Scientist: The target is ammodytoxin C, a basic phospholipase A2 from Vipera ammodytes ammodytes: SLLEFGMMILGETGKNPLTSYSFYGCYCGVGGKGTPKDATDRCCFVHDCCYGNLPDCSPKTDRYKYHRENGAIVCGKGTSCENRICECDRAAAICFRKNLKTYNYIYRNYPDILCKEESEKC

The starting antibody Fv is: VH: QVQLVQSGAEVKKPGASVKVSCKASGYTFTDSFMNWMRQAPGQGLEWMGWINAVKGDAKYADKFQGRVTFTLDTSISTAYMELSRLRSDDTAVYYCARDNVELLLVIDYWGQGTLVTVSS VL: DVVMTQSPLSLPVTLGQPASISCRSSQSVDSSRWGTQLHWYLQKPGQSPQLLIYKVSNRFSGVPDRFSGSGSGTDFTLKISRVEAEDVGVYYCMQNLKLPFTFGQGTKLEIK

Computed backbone of the complex, before any changes:
Amino acid sequence: SLLEFGMMILGETGKNPLTSYSFYGCYCGVGGKGTPKDATDRCCFVHDCCYGNLPDCSPKTDRYKYHRENGAIVCGKGTSCENRICECDRAAAICFRKNLKTYNYIYRNYPDILCKEESEKC
Amino acid sequence: QVQLVQSGAEVKKPGASVKVSCKASGYTFTDSFMNWMRQAPGQGLEWMGWINAVKGDAKYADKFQGRVTFTLDTSISTAYMELSRLRSDDTAVYYCARDNVELLLVIDYWGQGTLVTVSS
Amino acid sequence: DVVMTQSPLSLPVTLGQPASISCRSSQSVDSSRWGTQLHWYLQKPGQSPQLLIYKVSNRFSGVPDRFSGSGSGTDFTLKISRVEAEDVGVYYCMQNLKLPFTFGQGTKLEIK
């Protein structure tokens, strides 16, 4: 669910997910249109695509279990949907961590009207 | 049960500094953020910033940048707020308040408040 | 900054009657990823603020069901279906989505 994903992001990045990843670029938040602005925005694009592969699941509300082994996220056992949602979220959290060095505050509250290019295909 | 206990009232002169403590119990201190707010007499609430107890870094509202410092002592589950170069308009009740991780960082529990009076 | 504007600022209410408090934000506090980050607090006389409603409409633990919240976008409402003496105090709306976090000016509820 959003709770697990948000807390997973906090654990990986140290950033408050509400303030740092709600409106970042073209894909981290509202929208889902245009070319991703940078690597952090591409993390959100790939995450959106990952959820798109789960049309019969409820990623925002379906809670899953996970834990950490030596800092690494390990998805726990649950339903097929829960397992697949957890892997989508895990990949995004790792992606955000990997790209922290290029996180750009100019994109943090990016206006969706500036995302005018044709949407990139998954 | 979650409890935040703050240090006692302070009286300061303009130009001085004050350090307010906030001792936390009843939850995992290092999993969340501690926020600081203030409330001038008869006025509303103003957010001053947070300290991230997960990573130890702080964020300050621009108004207080350069005058306020948040610190932690995780060994005793205590947060501190230090405000320097005090002015009379810094007279207020100062509150610590924690983010609830089960609500995805919603501020739920507040300390009892610490009155700081700045007068010549 | 996101400006939170409450109405009314003073709300005298007859005991047992309903009350309604409006909060309007100068910018949207909706996140498609994280939900709407609008919360309500009550500060009773001489006390610290206490959480009443989080994320628009969710009652915090121990909050009576006579309290309800609604709204979306920039317009939000706190309702008390039947005001009791213990409801006296100052009500604040608050957003924690955009930095800096901001509160409304407060609405003072009094029994008349």

Where do they meet?

Colleague: Numbering each chain sequentially, VH covers the target around Leu10, Gly14 and Asn16. VL lies against target Leu18, Thr19 and Phe23, and its CDR-L1 reaches toward Phe5, His47 and Asp48. Every verdict on binding here comes from scoring predicted structures, so neither structures nor outcomes are measured.

Scientist: What does VH L104A do in CDR-H3?

Colleague: It is far inferior by the score, so the start remains the incumbent. VH Leu104 rests against target Leu3, Gly6, Met7 and Leu18. With alanine, no reliable docking emerges, probably because a methyl group cannot cover that hydrophobic patch.

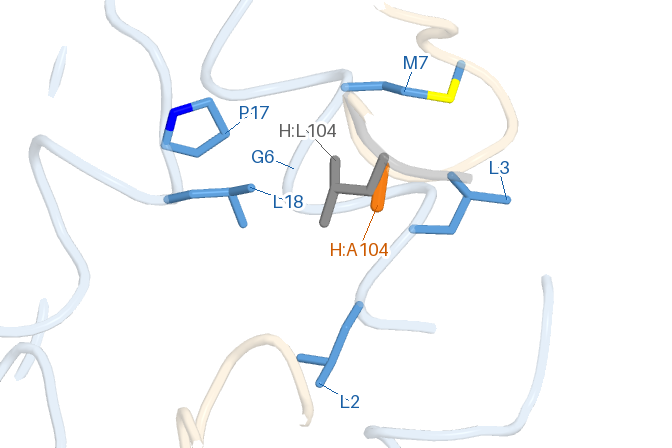
VH L104A near target Leu3, Met7 and Leu18, with the old side chain gray, the new one orange and target residues blue. Dashes in these pictures mark polar contacts in a single prediction; a bond that most other predictions lack is treated as absent in the text.

Scientist: And VH K55R/VL W34F?

Colleague: This candidate outperforms the start in silico and becomes the incumbent. In CDR-H2, Arg55 keeps lysine's contact with target Gly14 and adds a hydrogen bond to the Thr13 backbone, despite the positive Lys15 nearby. VL Phe34 gives up tryptophan's hydrogen bonds to target Pro17 and Ser22 and its Leu2 contact, but fills the same largely hydrophobic pocket and gains Tyr21. Neither mutation can be credited separately.

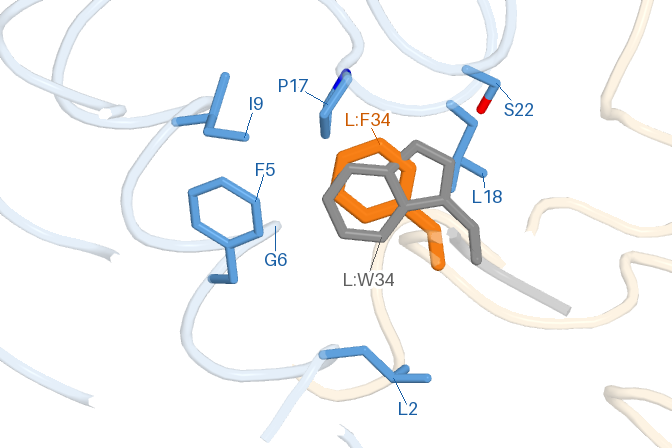
VL W34F among target Phe5, Ile9, Pro17, Leu18 and Ser22.

Scientist: How does VH V54I fare?

Colleague: It is predicted to boost binding and is kept. Valine only grazes target Gly14, whereas isoleucine reaches Leu10. The extra carbon plausibly buries more of that nonpolar helix surface.

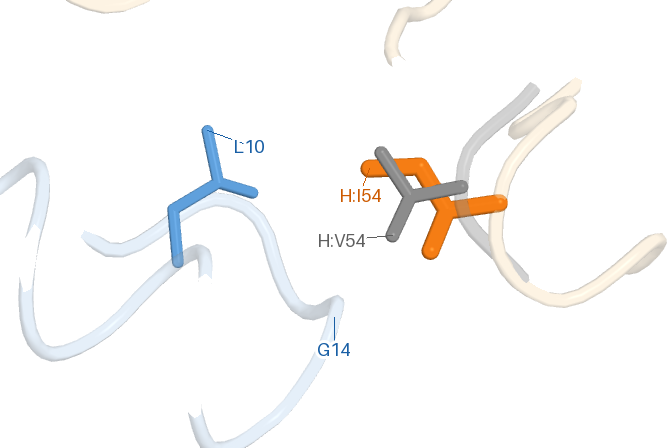
VH V54I beside target Leu10 and Gly14.

Scientist: What about VH R55Y next door?

Colleague: It underperforms slightly in silico, so arginine stays. Tyrosine still touches target Gly14, and hydrogen-bonds to the backbone of Gly11 instead of Thr13. That replacement may limit the cost, though packing also changes elsewhere.

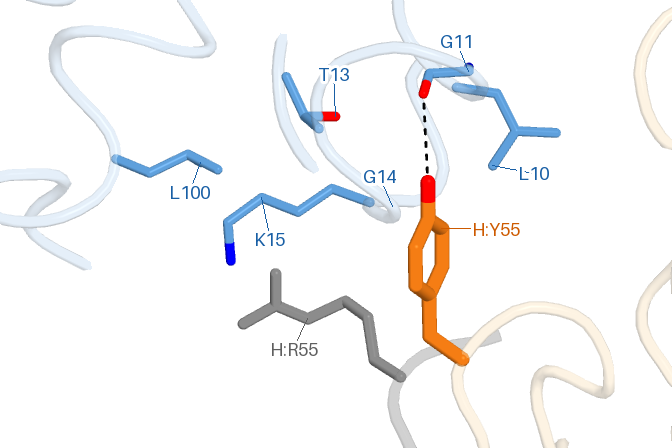
VH R55Y with target Gly11, Thr13, Gly14 and Lys15.

Scientist: And VL L97Y, in CDR-L3?

Colleague: That is predicted to diminish binding sharply and is dropped. Leucine nestles against target Leu18 and Phe23, while the tyrosine candidate cannot be placed with confidence. A larger ring with a polar tip may not fit there.

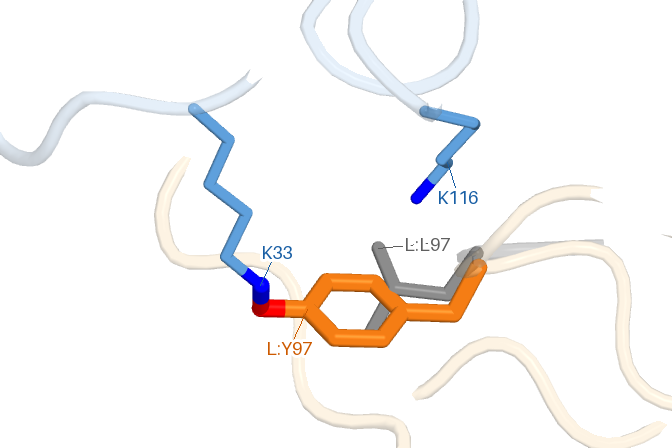
VL L97Y with target Lys33 and Lys116.

Scientist: What happens with its neighbor, VL K98H?

Colleague: It is slightly superior by the score and joins the incumbent. Both side chains lean on target Phe23. Histidine's ring may suit an aromatic partner a little better, but no new contact explains the gain.

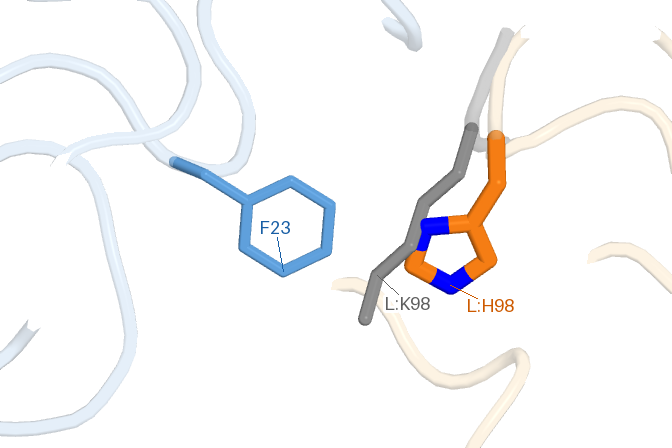
VL K98H beside target Phe23.

Scientist: How about VH R55F/VL R33F?

Colleague: The pair is inferior by the score and is set aside. VL Arg33 forms a salt bridge with target Asp48 and hydrogen bonds to His47 and the Tyr27 and Cys28 backbones. Phenylalanine offers only packing, against target Phe5, Cys28, Gly29 and Cys44. VH Phe55 keeps target Gly14 but loses the Thr13 bond. Either polar loss could contribute.

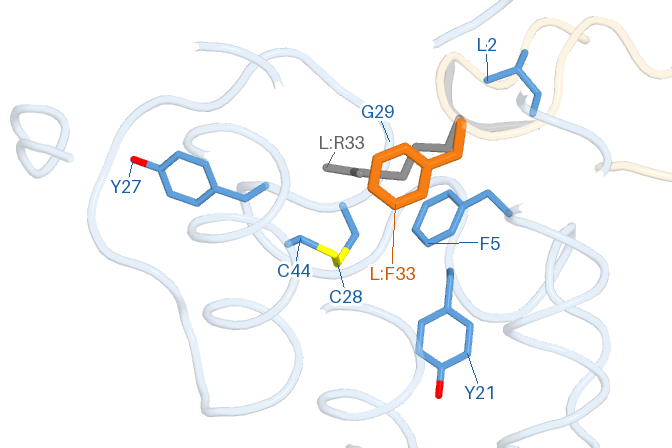
VL R33F among target Phe5, Tyr27, Cys28, Gly29 and Cys44.

Scientist: And VH R55F alone?

Colleague: It underperforms heavily in silico, leaving the incumbent unchanged. Arginine's contacts with target Thr13 and Gly14 give way to an uncertain docking. Unlike arginine or tyrosine, phenylalanine has no hydrogen-bonding tip, which may matter. The contacts don't explain why it fares worse alone than in the pair.

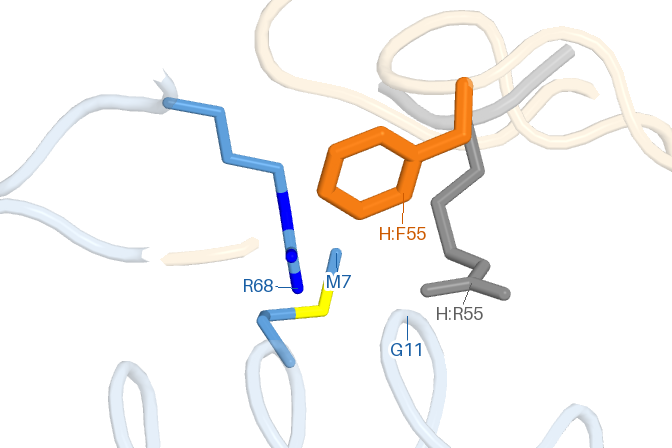
VH R55F with target Met7, Gly11 and Arg68.

Scientist: What does VL D30W do?

Colleague: It is predicted to diminish binding slightly and isn't kept. Aspartate just brushes target Phe23, while tryptophan settles against target Val30. Meanwhile VH Trp50 loses target Asn16 and Thr19, so losses elsewhere may outweigh the local gain.

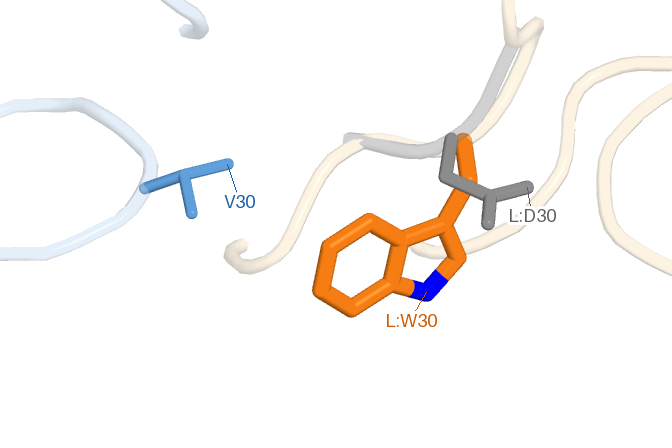
VL D30W beside target Val30.

Scientist: And VH F33Y, in CDR-H1?

Colleague: By the score it is far inferior, so phenylalanine stays. That ring lies against target Asn16, and adding a hydroxyl leaves no trustworthy pose. Perhaps the hydroxyl lacks room or a bonding partner.

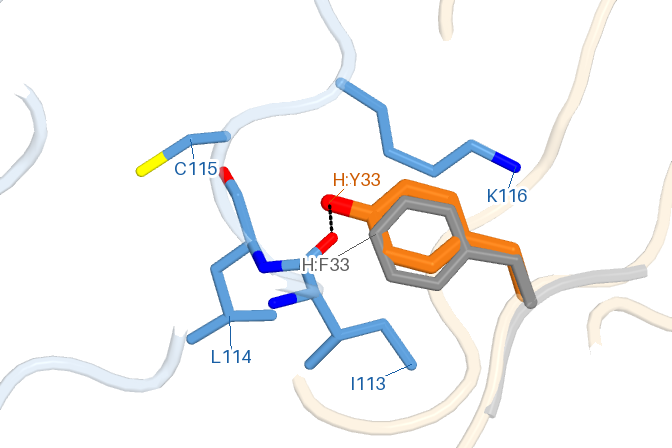
VH F33Y with target Ile113, Leu114, Cys115 and Lys116.

Scientist: What about VL Q37V/F101Y?

Colleague: This candidate greatly underperforms in silico and is discarded. In the incumbent, VL Gln37 meets target Leu18 and VL Phe101 meets Thr19. The mutant has no dependable placement. Shortening one side chain or enlarging the other could spoil the fit against this helix, but their effects can't be separated.

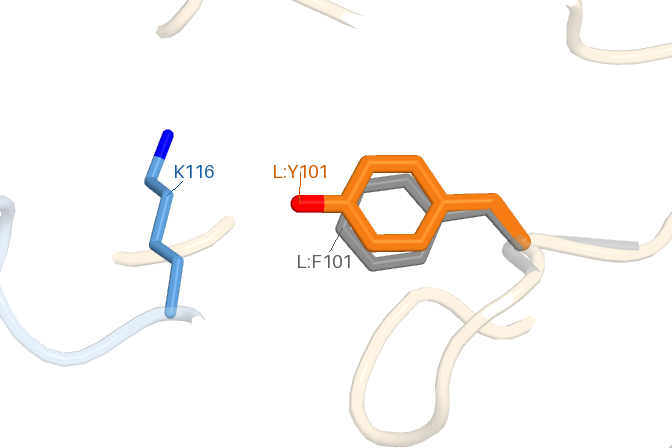
VL F101Y with target Lys116.

Scientist: How does VL N96T compare?

Colleague: It is predicted to diminish binding substantially, so asparagine remains. Asparagine skims target Leu18 and Thr19, and threonine skims Asn16, but the whole binder shifts. VH Phe33 and Trp50 leave target Asn16 for Leu10. The asparagine may therefore matter mainly for the shape of CDR-L3.

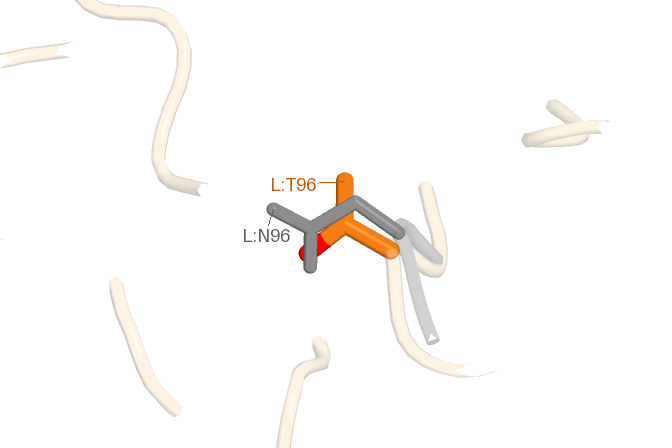
VL N96T in close-up.

Scientist: And VH K59D/VL F34V?

Colleague: The pair is far inferior by the score, and neither mutation is kept. VH Lys59 sits near target Arg108, so aspartate could in principle relieve repulsion, yet no credible complex emerges. Valine may be too small for the pocket VL Phe34 fills among target Phe5, Ile9 and Tyr21, though neither change is tested alone.

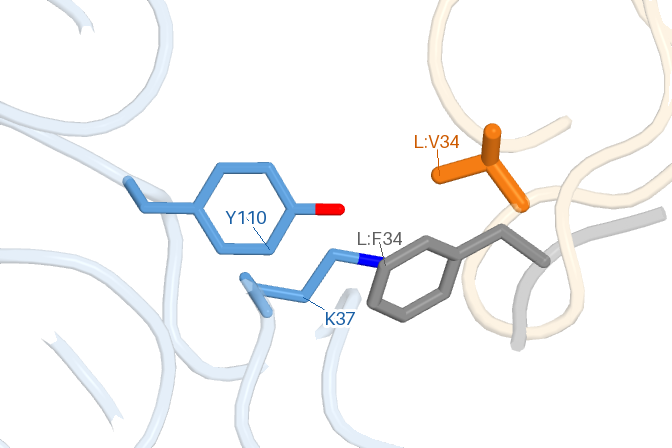
VL F34V with target Lys37 and Tyr110.

Scientist: What about VL R33Y/L97W?

Colleague: It underperforms by a wide margin in silico, and the incumbent stands. Its docking is too uncertain to show new contacts. Tyrosine cannot reproduce VL Arg33's salt bridge to target Asp48, and tryptophan may crowd target Leu18 and Phe23, consistent with VL L97Y. Either could be responsible.

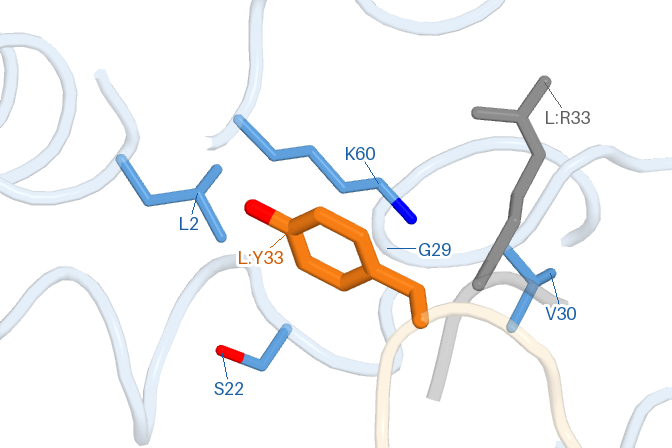
VL R33Y with target Leu2, Ser22, Gly29, Val30 and Lys60.

Scientist: Which design comes out best overall?

Colleague: The one carrying VH V54I/K55R and VL W34F/K98H. It is far superior to the start by the score, with a confidently predicted interface: VH: QVQLVQSGAEVKKPGASVKVSCKASGYTFTDSFMNWMRQAPGQGLEWMGWINAIRGDAKYADKFQGRVTFTLDTSISTAYMELSRLRSDDTAVYYCARDNVELLLVIDYWGQGTLVTVSS VL: DVVMTQSPLSLPVTLGQPASISCRSSQSVDSSRFGTQLHWYLQKPGQSPQLLIYKVSNRFSGVPDRFSGSGSGTDFTLKISRVEAEDVGVYYCMQNLHLPFTFGQGTKLEIK

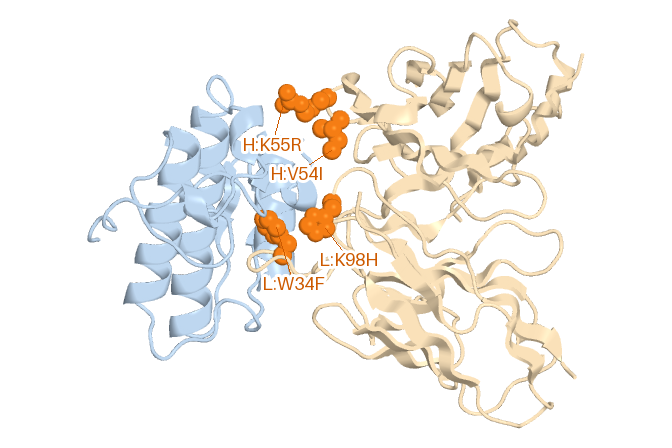
The whole final complex, with the target pale blue, the binder pale orange and side chains that differ from the start as orange spheres.

Scientist: So what does this target want from a binder?

Colleague: The predictions favor hydrophobic packing on its helices, anchored by well-placed polar contacts. They prefer leucine at VH 104 against target Met7 and Leu18, isoleucine at VH 54 against Leu10, and leucine at VL 97 against Leu18 and Phe23, with histidine marginally ahead at VL 98. VH 55 does best with arginine bonding to the target backbone. Arginine at VL 33, facing target Asp48, and phenylalanine at VL 34, in the hydrophobic pocket, also appear favored, although that evidence comes only from paired mutations.

The predictions disfavor trimming VH Leu104, adding a hydroxyl to VH Phe33, placing phenylalanine at VH 55 and putting bulky aromatics at VL 97. They also favor keeping VL Asn96, since even a residue with little direct contact can influence how the whole binder sits.